Side-chain replacements in a minibinder for a MarR-type protein

The target is an HTH marR-type domain-containing protein from Methanobacteriaceae.

Target sequence: MPFEDIPTAPFISIIYREHAKYINENVKQEELSFGLHPLLIIIYRNDGISQEQLAEALHLNESTITRNLKKLEDKGLIEKIKDKRKKIIKVTPKGGNIAQKVMNYDAMWDEKIKENLTDEEYDNFLKILRKISEDLI

Starting binder sequence: SSEEDLERFLKWMRSLAKSFVNSVENYRRTGDEDFFEEMLGIIDYELGKLLRIARALGISAEEAERILAELIREAAQ

The predicted pose of the binder on its target:
Amino acid sequence: MPFEDIPTAPFISIIYREHAKYINENVKQEELSFGLHPLLIIIYRNDGISQEQLAEALHLNESTITRNLKKLEDKGLIEKIKDKRKKIIKVTPKGGNIAQKVMNYDAMWDEKIKENLTDEEYDNFLKILRKISEDLI
Amino acid sequence: SSEEDLERFLKWMRSLAKSFVNSVENYRRTGDEDFFEEMLGIIDYELGKLLRIARALGISAEEAERILAELIREAAQ
């Protein structure tokens, strides 16, 4: 039958899309475009990361990273600092404030997906999701 | 059941329609091309799966597209 044995990917796609909509709606109130919020969060969590380390971690070419970092810098959310031979990236106080708000939106997203689940269902979902995700990275 | 499968199909189609309208409205307000392109790619992928489900339910691709167009009009109100 049409929905029997549907693989996991379409359902992951639905969840990703709905989360993307939610985050985009909330981050636009912080004047942050959708594509920039994950980059800001990574920099916030790894204050002082080099541009080379960031490109490697994200598997992105240097031109893409440079363009997106300039957007964050122009908004006053990060600073690029030369430390000897490396360019390191630090979050500004404004950038840290916005990063914290974005991470709080994730907590609120968790409350949204819990609405139709028991505590046991949610805990099991999270456990399985973590296991699968850790095996893939 | 067949009726339950149709209801799930229509619910998913409606979700795609709402996401498409939201993505267009977001683009008009913000000019965020990255978000718009991301959402269109996701919607296209999901629609491909839904068209295979539609075929299994006896719904032609043309009828499924007509249903989507109607749901888009509803979501835009």

Every structure and binding outcome described here is a computational prediction, not a measurement.

1. Is predicted binding diminished in the binder's F35→E mutant? No; it is enhanced. In the second helix, phenylalanine rests against the target's A20, N24 and F34. Glutamate keeps the F34 contact and hydrogen-bonds to the target's N24 and S33, suggesting that this spot rewards a polar partner. The mutant becomes the template, the best design so far, on which further replacements are made.

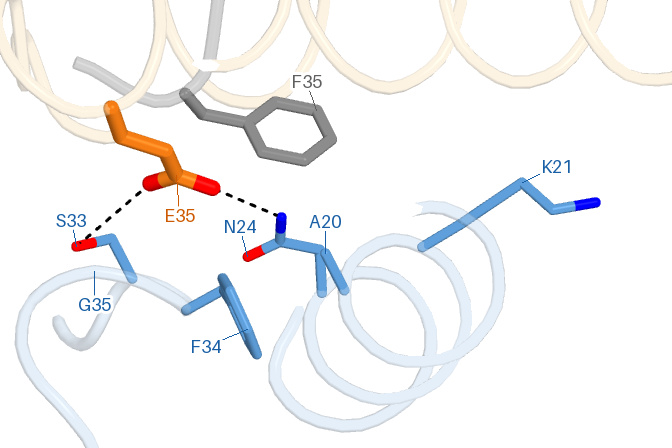
F35→E near target A20, K21, N24 and S33 to G35, with the old side chain gray, the new one orange and target residues blue. Throughout, dashed lines are the polar contacts of just the one model drawn; some don't hold up in repeat predictions, and the text doesn't count them.

2. How does D5→E look for predicted binding? Very poor; it deteriorates sharply. The first-helix aspartate lies against the target's P2 and F3, whereas the mutant cannot be placed reliably on the target. The contacts do not explain why one extra methylene costs so much. D5 stays.

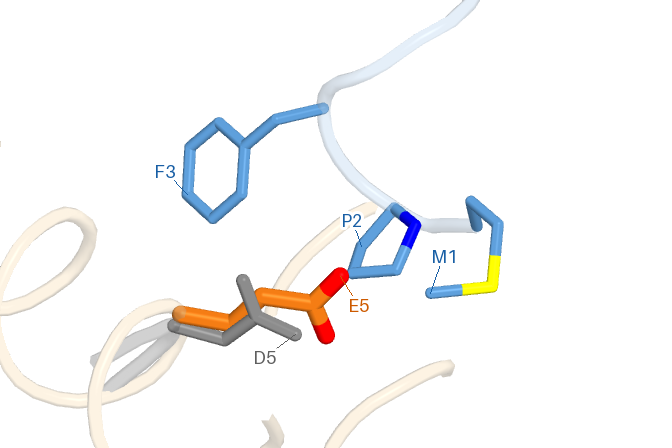
D5→E, laid onto the earlier design's pose, beside target M1, P2 and F3.

3. Does N26→T make a better or a worse binder? A better one, by prediction. Both side chains touch the target's N24 from the first helix, so the local contact offers no explanation. Elsewhere, binder K18, D32 and E46 gain contact with target K21, K71 and R17, respectively, while D32 loses a hydrogen bond to target S33. T26 joins the template.

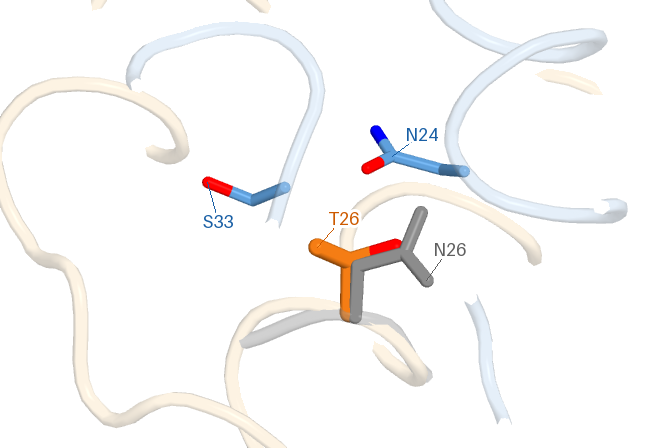
N26→T beside target N24 and S33.

4. Does D34→S give the target a stronger predicted partner than the template? No, a far weaker one. The second-helix aspartate forms salt bridges with the target's R67 and K71, and with serine no dependable complex emerges. A neutral hydroxyl probably cannot replace a negative charge between these two basic residues. D34 is kept.

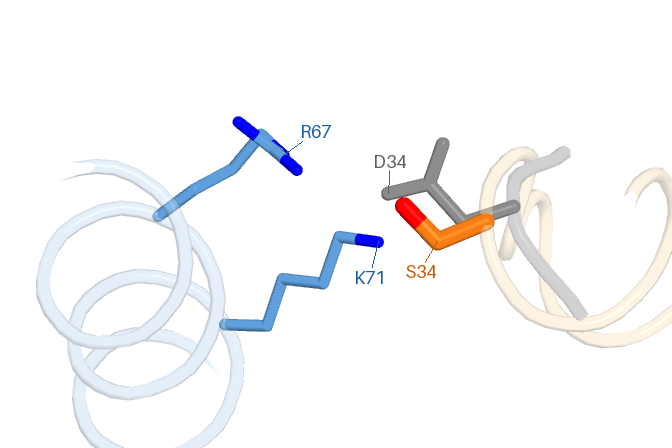
D34→S beside target R67 and K71.

5. Is modelled binding diminished in the E35→Y mutant? Yes, greatly. The template's glutamate hydrogen-bonds to the target's N24, S33 and G35 backbone. Tyrosine leans on target N24 and F34 but makes none of those bonds, so its hydroxyl appears to be no substitute for a carboxylate. E35 remains.

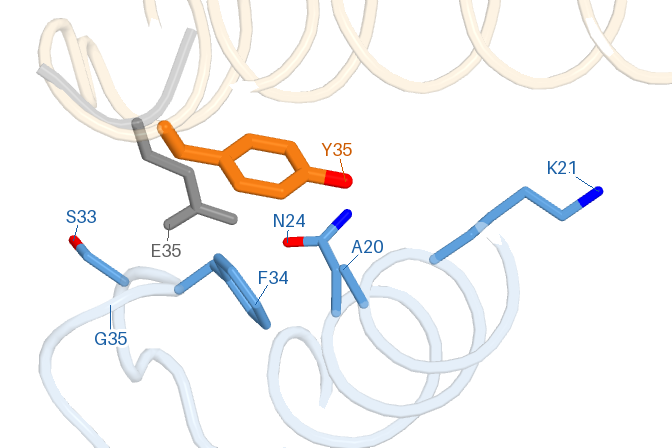
E35→Y near target A20, K21, N24 and S33 to G35.

6. How does K49→W look for predicted binding? Promising: binding improves. Lysine, in the second helix, touches only the target's P10, while tryptophan reaches both P7 and P10. Proline rings pair well with aromatic faces, and the broader nonpolar contact plausibly accounts for the gain. The template now carries W49.

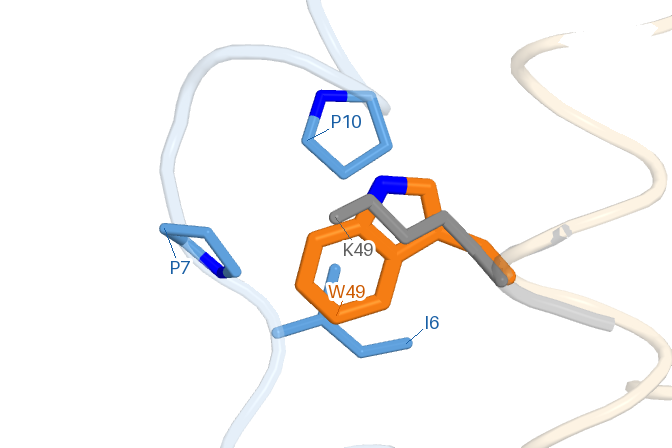
K49→W beside target I6, P7 and P10.

7. Is the S15→F mutant a better or a worse binder? A much worse one, in the prediction. This small first-helix residue hydrogen-bonds to the target's R17 and E18, and with phenylalanine the binding position becomes uncertain. The ring has no hydroxyl to offer and may also crowd these charged neighbors. Serine is retained.

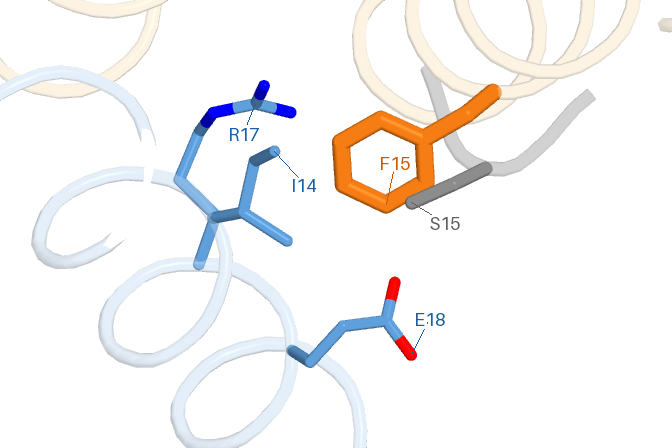
S15→F beside target I14, R17 and E18.

8. Does Y45→G give the target a stronger predicted partner? No, a roughly equivalent one. Tyrosine in the second helix covers the target's A9, P10 and S13, and glycine keeps no consistent contact. That packing seems dispensable, but without a gain the template keeps Y45.

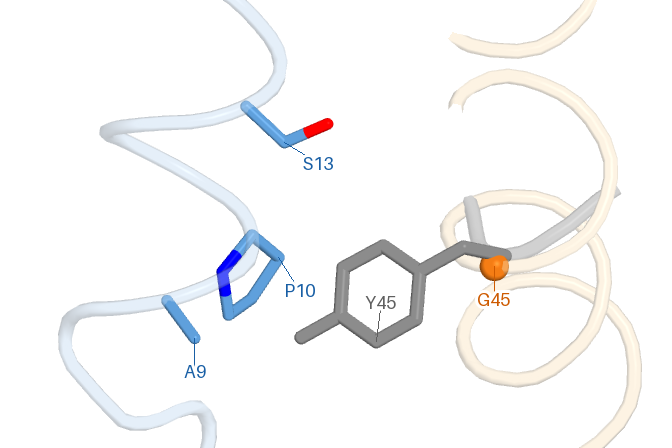
Y45→G beside target A9, P10 and S13.

9. Is computed binding diminished in the R29→D mutant? Yes, diminished. From late in the first helix, arginine hydrogen-bonds to the backbone of the target's V27, E30 and L32 and lies along K28. Aspartate merely grazes K28 and cannot donate such bonds, which likely explains the decline. Binder D34 also loses its salt bridge to target K71. R29 stays.

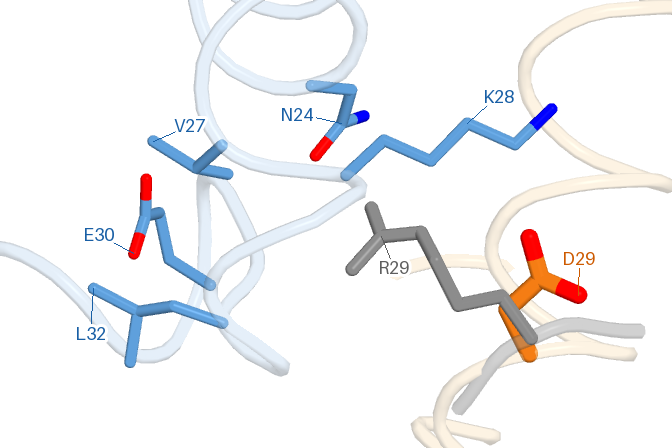
R29→D near target N24, V27, K28, E30 and L32.

10. How does R29→E look for predicted binding? Poor; binding deteriorates. Glutamate preserves arginine's packing against the target's K28 but loses all of its backbone hydrogen bonds. Placing an acid beside that lysine apparently does not compensate, and the template is unchanged.

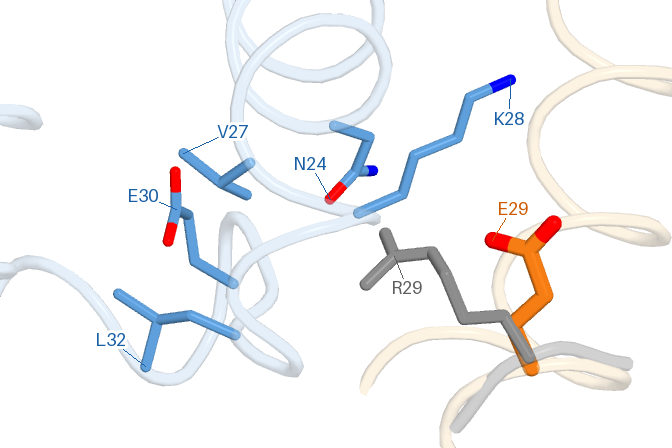
R29→E near target N24, V27, K28, E30 and L32.

11. Does T30→E turn the template into a better or a worse binder? A worse one, as modelled. Threonine, ending the first helix, only brushes the target's L32, S33 and K75. Glutamate gains a salt bridge to K75, but binder R29 loses its bond to the target's E30 backbone, and binder K18 and D32 lose packing. Those losses may outweigh the new charge pair. T30 is kept.

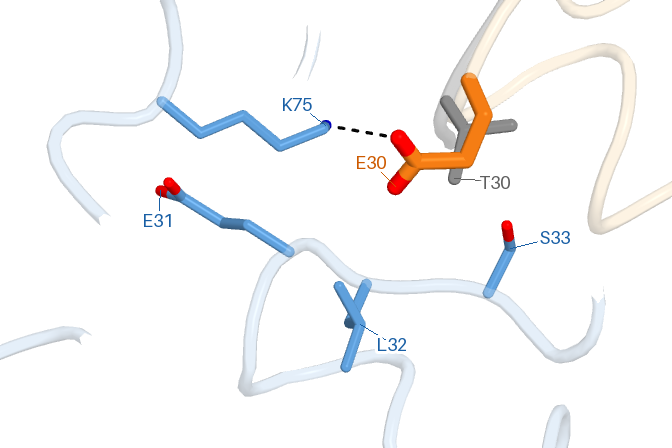
T30→E beside target E31, L32, S33 and K75.

12. Does E46→K give the target a stronger predicted partner? No, a far weaker one. This second-helix glutamate forms a salt bridge with the target's R17, hydrogen-bonds to S13 and the I14 backbone, and packs against all three. Lysine yields no trustworthy arrangement of the complex, probably because it sets a positive charge against R17. E46 remains.

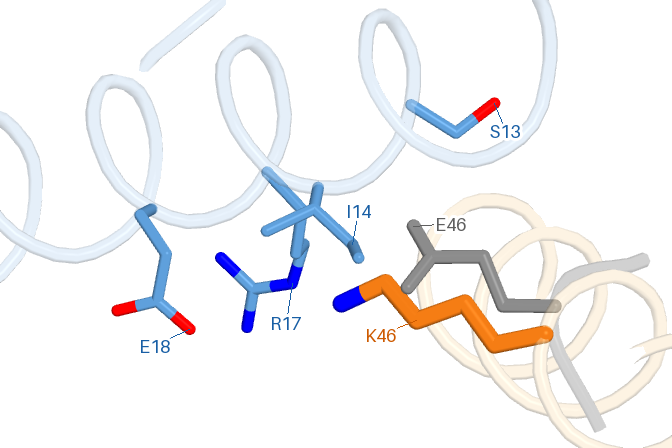
E46→K beside target S13, I14, R17 and E18.

13. Is predicted binding diminished in the E35→I mutant? Yes, diminished. Isoleucine nestles against the target's F34 and G35 but gives up glutamate's hydrogen bonds. As with phenylalanine and tyrosine, packing alone seems to serve this site less well. The template keeps glutamate.

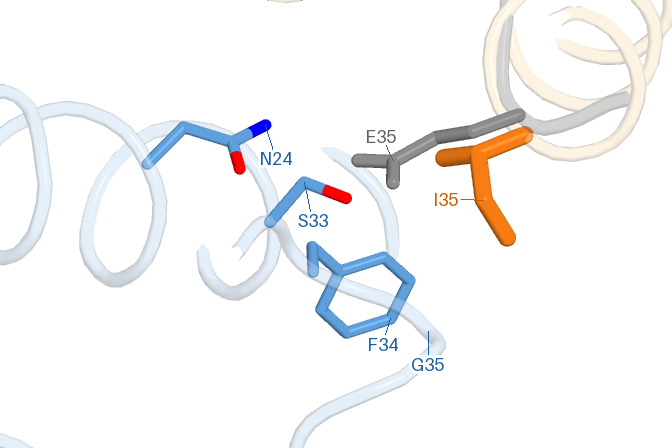
E35→I beside target N24, S33, F34 and G35.

14. How does E46→D look for predicted binding? Unremarkable, with binding about unchanged. The shorter acid loses glutamate's packing and its bond to the target's I14 backbone, yet holds the S13 hydrogen bond and R17 salt bridge. Together with the lysine result, this suggests that charge matters more than length here. The replacement is not adopted.

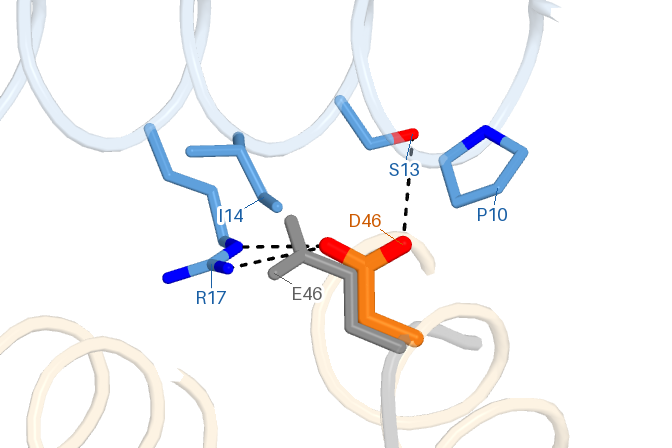
E46→D beside target P10, S13, I14 and R17.

15. Does F9→L make a better or a worse binder? Neither; predicted binding stays comparable. The first-helix phenylalanine scarcely reaches the target's F3, whereas leucine packs against it. Meanwhile, binder A56 gains contact with target M1, and binder D5 and K18 each lose a contact, so the shifts may cancel. F9 stays.

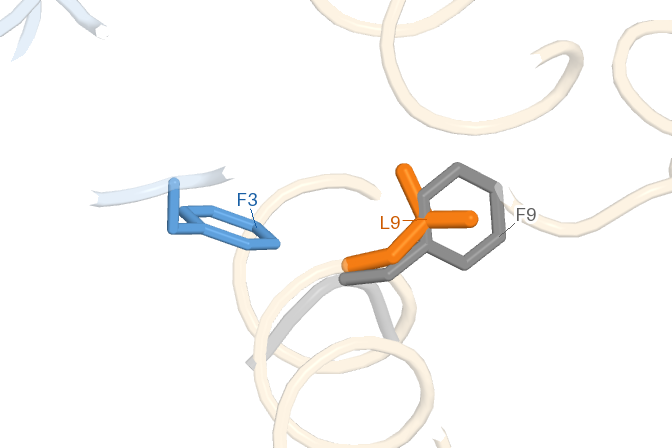
F9→L beside target F3.

16. Does R29→S give the target a stronger predicted partner? No, a weaker one. Serine hardly contacts the target's K28 and makes none of arginine's backbone hydrogen bonds. Since a neutral residue falls short as both acids do, the missing bonds are a likelier cause than negative charge. R29 is retained.

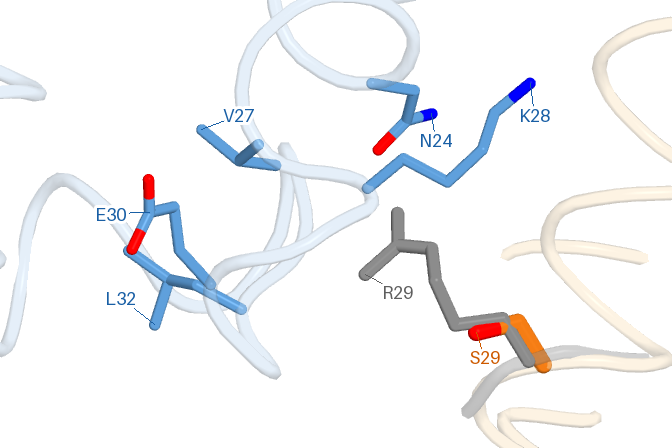
R29→S near target N24, V27, K28, E30 and L32.

The best design overall carries F35→E, N26→T and K49→W. It is predicted to bind far better than the starting binder, with a confidently modelled interface.

Final binder sequence: SSEEDLERFLKWMRSLAKSFVNSVETYRRTGDEDEFEEMLGIIDYELGWLLRIARALGISAEEAERILAELIREAAQ

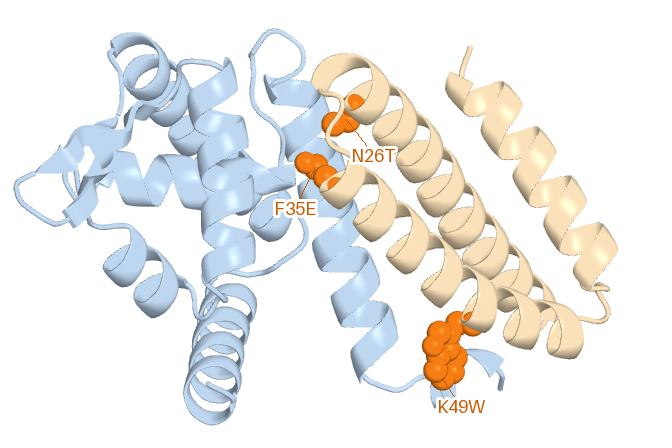
The final complex, with the target pale blue, the binder pale orange and side chains that differ from the start as orange spheres.

The predictions favor a binder that meets this target's polar groups with specific partners. Position 46 needs an acid, glutamate or aspartate, facing the target's S13 and R17, and position 34 favors aspartate between target R67 and K71. Glutamate at 35 bonds to target N24, S33 and G35, arginine at 29 to the target backbone at V27, E30 and L32, and a small serine at 15 to target R17 and E18.

Nonpolar surface is favored at binder position 49, where tryptophan covers the target's P7 and P10. Binder W12 and I53 also pack around target F3, though neither is varied here. Threonine is preferred to asparagine at 26, and aspartate to glutamate at 5, for reasons the contacts leave open. Position 9 accepts leucine, and 45 tolerates even glycine.

The predictions argue against aromatic or aliphatic residues at 35, phenylalanine at 15, serine at 34, lysine at 46, and acids or serine at 29. They also disfavor glutamate at 30, where a new salt bridge comes with the loss of existing contacts.